# Side-chain changes in a minibinder against small nuclear ribonucleoprotein G

The binder covers a surface of β-strands and adjoining loops on small nuclear ribonucleoprotein G, a subunit of the eukaryotic spliceosome's Sm ring. Hydrophobic side chains lie among arginines here, beside a strand edge open to backbone hydrogen bonding.

Target sequence: MSKAHPPELKKFMDKKLSMKLNGGRHVQGILRGFDPFMNLVIDECVEMATSGQQNNIGMVVIRGSSIIMLEALQRV

Starting binder, 78 residues: MEPRYRSKTLHRFRDPETGDRIRLLAVYDRDDPDAAYILLIQAERDGESRPVSRAEFRKYAAVFNRELPPDMRLPQDD

Co-folded model of the target and the binder:
Amino acid sequence: MSKAHPPELKKFMDKKLSMKLNGGRHVQGILRGFDPFMNLVIDECVEMATSGQQNNIGMVVIRGSSIIMLEALQRV
Amino acid sequence: MEPRYRSKTLHRFRDPETGDRIRLLAVYDRDDPDAAYILLIQAERDGESRPVSRAEFRKYAAVFNRELPPDMRLPQDD
């Protein structure tokens, strides 16, 4: 499975992303920045609990090593 | 039942302009600390913590990055 490269992440800037993380965590938020290691700055980050409950966390950094999959929620 | 996620302060400093204590926190899964790893920045004044604005995040992440190794540096908001 290939990772998104930094140029491809530019397409997702300011887009709402859905991200599946290690350990079954699922978060959504707006991409505001990234680095070559795929560490992401996510704004308005909401964690999607398995119960359906949503918790707003605000602005966070998600470590690239924790990301299994990401996709844009908006059509581009 | 205990909260599933816990936090740990990784770094802190005092903003000399505001006097606020600025903390870099790691939020991790209690049952599997390596499974997910989220970082956030909080400002504290008079014992009350608050999230930081986008502009504050940019400013404070740059300060933390001066002390973090390259593989741990926080990305910048473009």

All structures are modeled, so every effect on binding is a prediction rather than a measurement. Each design changes the incumbent, the best design so far, and is compared with it.

## 1. R54→Q

R54, in the binder's first helix, lies against target M59 and the like-charged R32. With glutamine, predicted binding is essentially unchanged. Q54 keeps both contacts, and binder L39 gains one with target R63. The charge repulsion apparently costs little, and the starting design remains the incumbent.

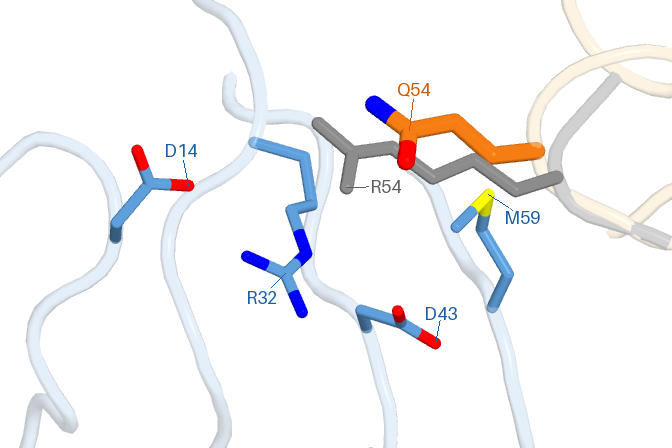
R54→Q, with the old side chain in gray, the new in orange and target D14, R32, D43 and M59 in blue. Each close-up shows one of several predicted models, with close polar atoms joined by dashes; a bond that most other predictions lack is treated as absent in the text.

## 2. I38→E

I38, on the binder's third strand, rests on target V60. Glutamate is predicted to weaken binding severely. The model cannot place this design reliably, but a likely cause is the cost of burying a carboxylate against a hydrophobic surface. I38 stays.

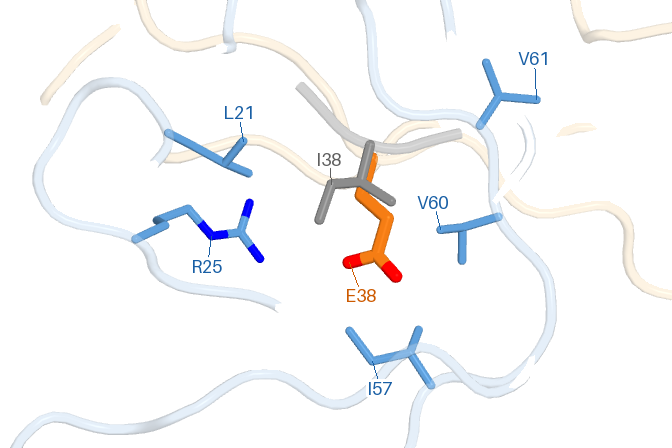
I38→E laid onto the incumbent's pose, with target L21, R25, I57, V60 and V61.

## 3. P75→S

Binder loop residue P75 nestles among target F34, D35, N39, L40, V41 and V61. Computed binding goes down sharply with serine. No dependable pose emerges; a small polar residue probably gives up both the ring's nonpolar packing and its restraint on the loop.

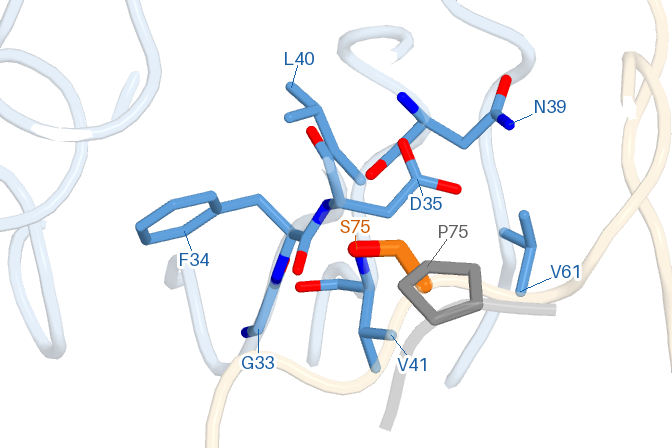
P75→S laid onto the incumbent's pose, with target residues including F34, N39, V41 and V61.

## 4. P75→M

The same proline, seated by target F34, V41 and V61, becomes methionine. Predicted binding is reduced, though less than with serine. The bound arrangement is again uncertain. Hydrophobicity may recover part of the loss, but a flexible chain seems a poor substitute for the compact ring, which is retained.

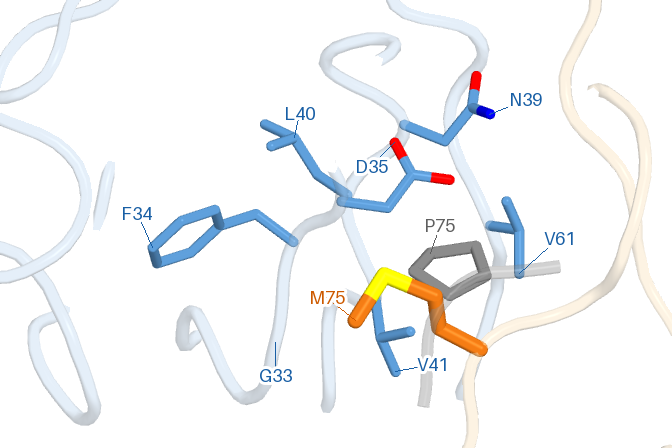
P75→M, with target residues including F34, N39, V41 and V61.

## 5. D71→P

D71, in a binder loop, only grazes target N39 and R63. Proline leaves computed binding about level and is not adopted. It is equally peripheral. Backbone hydrogen bonds appear from binder A36 and R73 to target R25 and R63, respectively, while binder A35 and Y37 lose their packing on target N22 and R63. These shifts may offset each other.

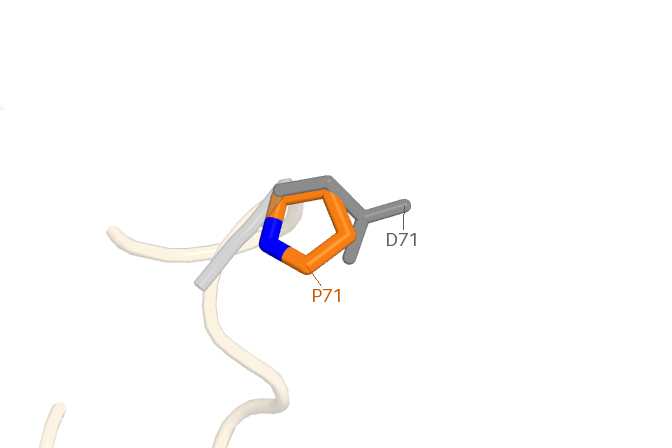
D71→P, with no target residue near enough to draw.

## 6. A36→N

Binder loop residue A36 lightly brushes target N22, R25 and S66. Asparagine is expected to neither help nor hurt. It finds no lasting partner, which may explain the indifference, although binder Y37 gains a main-chain hydrogen bond with target R63. Alanine stays.

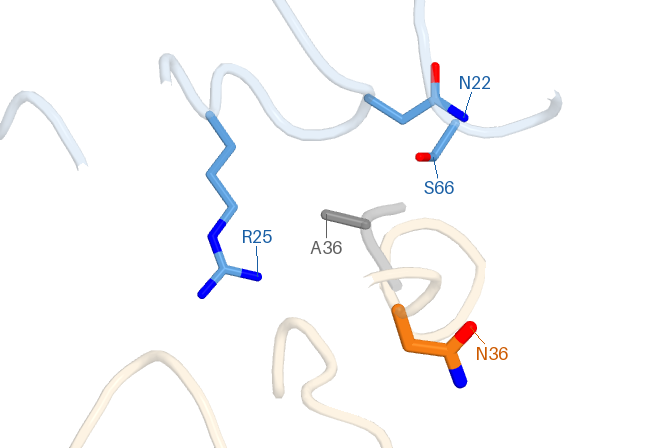
A36→N, with target N22, R25 and S66.

## 7. L40→Y

The binder's L40, on its third strand, contacts target V60. Predicted binding holds steady with tyrosine. The ring also meets V60, suggesting that either side chain supplies enough nonpolar surface. Binder I38 reaches target I62 and binder Y37 pairs with the backbone of target R63, but the incumbent stands.

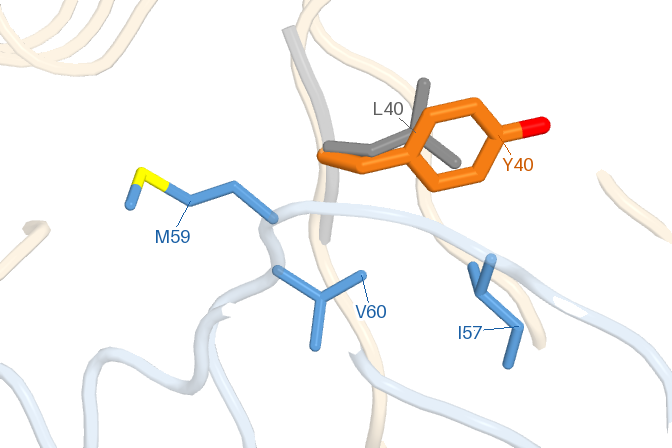
L40→Y, with target I57, M59 and V60.

## 8. D77→I

D77, in the binder's C-terminal loop, leans on target R32. Isoleucine is predicted to strengthen binding, and this design becomes the incumbent. I77 keeps that contact and adds target V41 and M59, probably extending the hydrophobic patch that binder F57 covers. Despite the nearby arginine, a nonpolar group seems to suit this spot better than an acid. Elsewhere, binder A36, D71 and M72 gain contacts with target R25, F37 and R63, respectively.

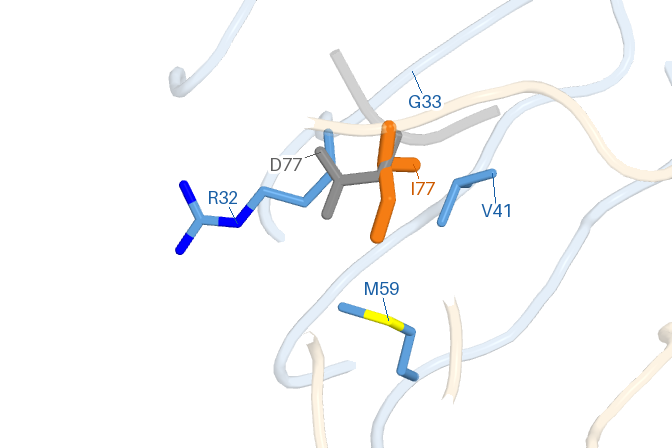
D77→I, with target R32, G33, V41 and M59.

## 9. R4→G

R4, in the binder's N-terminal loop, makes only glancing contact with target G23. Computed binding goes up with glycine, which is carried forward alongside I77. G4 has no consistent target contact, so the effect is probably indirect. Binder Y37 gains a main-chain bond with target R63, and binder I38 and L39 meet target I62 and R63, while binder M72 leaves R63. Removing a bulky, charged side chain may let the third strand settle more closely.

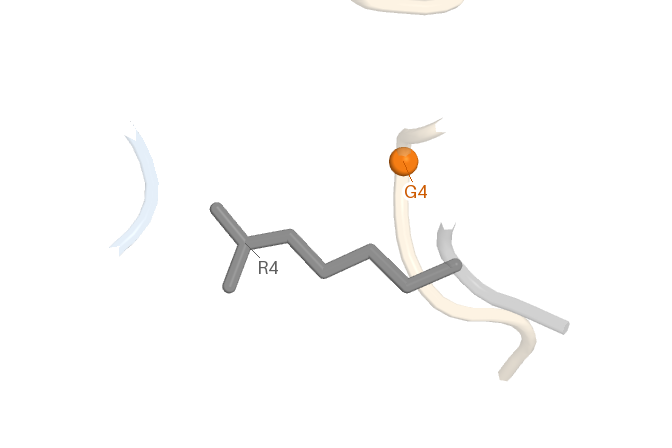
R4→G, with the earlier binder laid onto the new pose and no target residue near enough to draw.

## 10. D71→W

In the incumbent, binder loop residue D71 scarcely reaches target R63. Tryptophan leaves predicted binding about the same and is not kept. W71 lies against target F37 and forms backbone hydrogen bonds to target N39 and R63. The contacts do not explain why these additions bring no benefit.

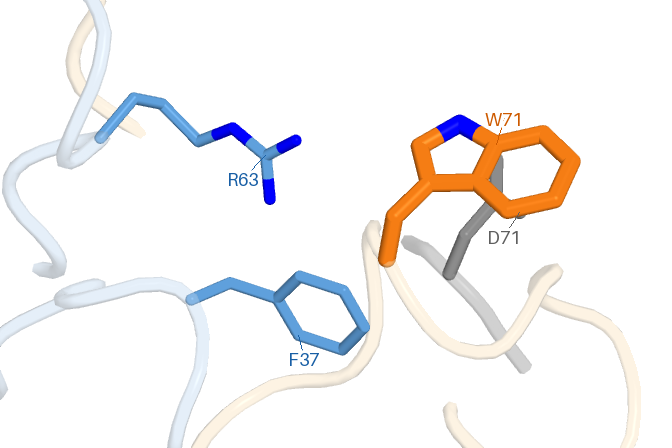
D71→W, with target F37 and R63.

## 11. L74→A

Binder loop residue L74 sits at the fringe of target V61. Trimming it to alanine has little effect on computed binding. A74 remains marginal, while binder P70, D71 and P75 pick up contacts with target F37, N39 and G33, respectively. The leucine appears dispensable, though the incumbent retains it.

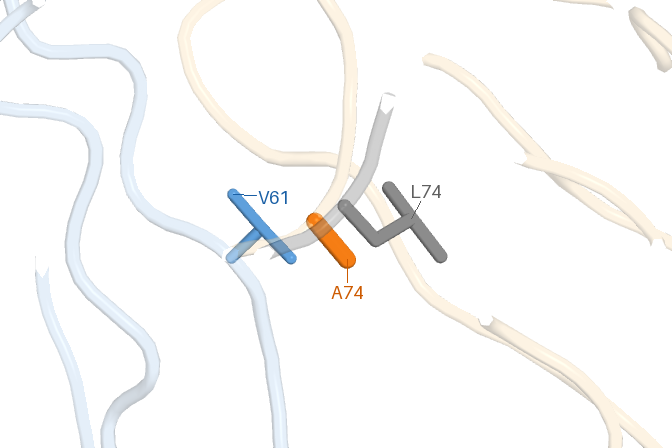
L74→A, with target V61.

## 12. Y37→F

Y37, in the loop before the binder's third strand, rests against target R25 and shares a main-chain hydrogen bond with target R63. With phenylalanine, predicted binding is effectively unchanged. Both interactions survive, implying that the hydroxyl adds little. The change is not adopted.

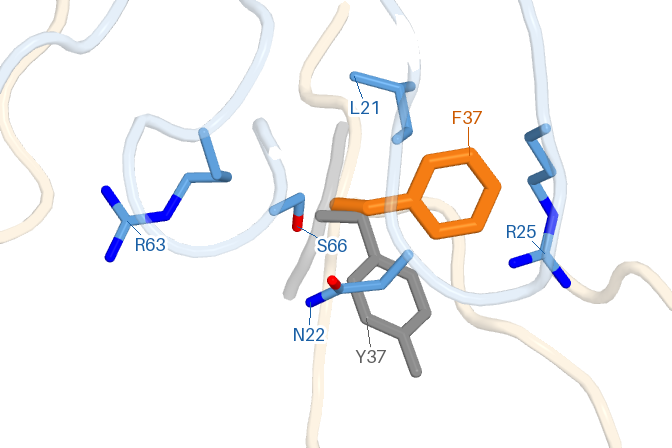
Y37→F, with target L21, N22, R25, R63 and S66.

## 13. D78→A

The binder's last residue, D78, skims target R32. Alanine is expected to make little difference and is not carried forward. Its contact is just as faint, suggesting that the acid is unimportant here. New hydrogen bonds from binder Y37 and D71 to target R25 and R63 bring no evident advantage.

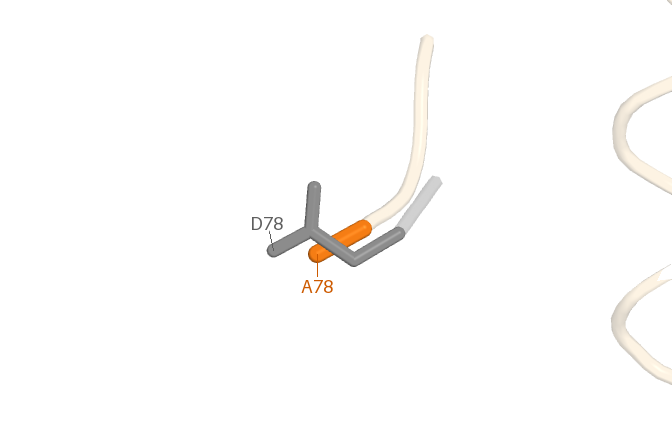
D78→A, with no target residue near enough to draw.

## 14. L74→Y

Binder L74, in slight contact with target V61, becomes tyrosine. Computed binding goes down steeply, so leucine stays. Y74 presses more fully on V61 and binder D71 gains a backbone hydrogen bond to target N39, but binder I77 loses target M59. Since alanine is tolerated, the likely problem is bulk that displaces the neighboring loop, although one lost contact may not account for so large a drop.

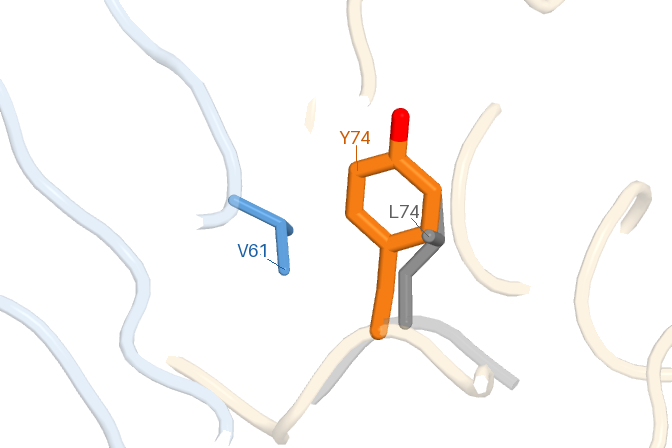
L74→Y, with target V61.

## 15. Y37→P

Binder Y37, which lies against target R25 and bonds to the backbone of target R63, becomes proline. Predicted binding is improved, making this design the incumbent. P37 hardly contacts R25 and lacks the bond to R63, and binder I38 loses target I62. In exchange, target R25 gains a backbone hydrogen bond with binder V27 and packing from I38, while binder A36 meets target S66. Proline may shape the turn into the strand in a way that neither aromatic residue does.

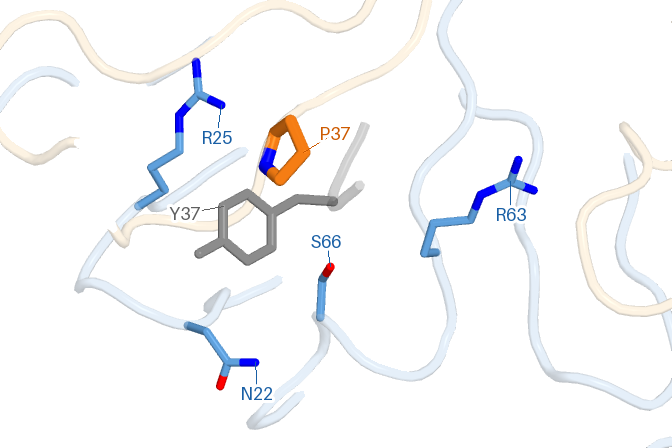
Y37→P, with target N22, R25, R63 and S66.

## 16. F57→Y

F57, in the binder's first helix, covers target V41, M59 and V61. Computed binding hardly moves with tyrosine. Y57 covers the same residues, so the ring presumably does the work and the hydroxyl is merely accommodated. Phenylalanine stays.

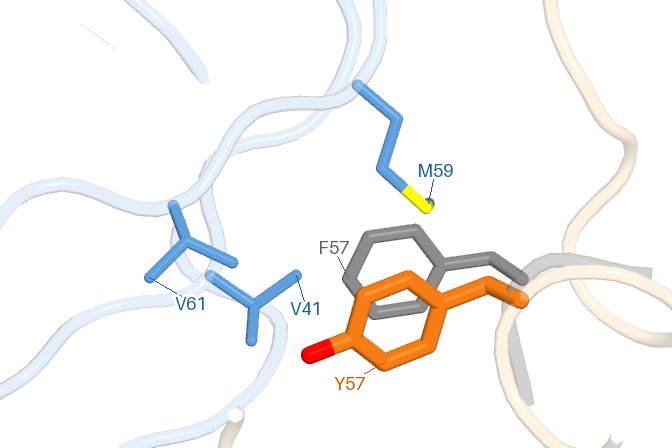
F57→Y, with target V41, M59 and V61.

## 17. E2→P

E2, in the binder's N-terminal loop, has no persistent contact with the target. Proline is predicted to leave binding much as it is and is not adopted. P2 touches target N55 and N56, but packing at this polar margin appears to be worth little.

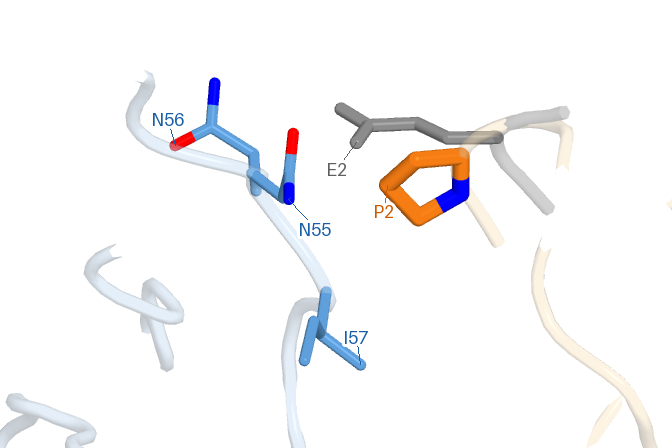
E2→P, with target N55, N56 and I57.

## The resulting design and its interface

The best design carries R4→G + Y37→P + D77→I. Its predicted binding is greatly improved over the start, and its interface is modeled with confidence.

Final sequence: MEPGYRSKTLHRFRDPETGDRIRLLAVYDRDDPDAAPILLIQAERDGESRPVSRAEFRKYAAVFNRELPPDMRLPQID

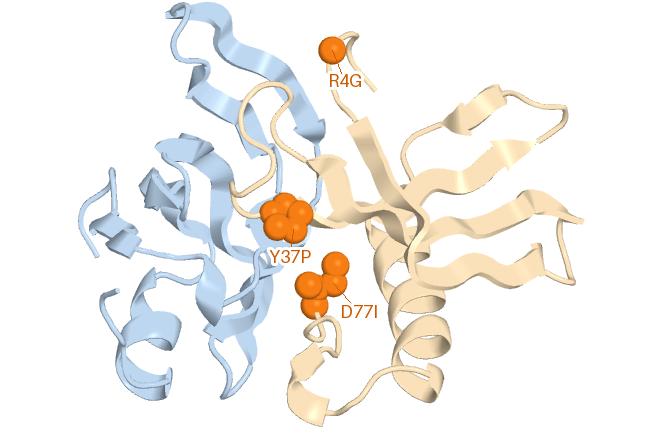
The final complex, with the target in pale blue, the binder in pale orange and side chains that differ from the start as orange spheres.

The predictions favor a binder that pairs with the target's strand edge and covers the adjacent hydrophobic surface. Binder L39 supplies the backbone pairing with target V61. Beside it, position 38 calls for a nonpolar side chain such as isoleucine against target L21 and V60. Binder position 75 is best as proline, while an aromatic ring at 57 and isoleucine at 77 share target V41 and M59. Glycine at binder position 4 and proline at 37 are also favored, probably for how they position other residues. Near the latter, target R25 is held by backbone hydrogen bonds and a salt bridge with binder D29.

In the binder, the predictions disfavor an acid at 38, serine or methionine at 75, and a bulky aromatic at 74. They are indifferent to the changes tried at 2, 36, 40, 54, 71 and 78, even where these add contacts or remove a like-charge pairing.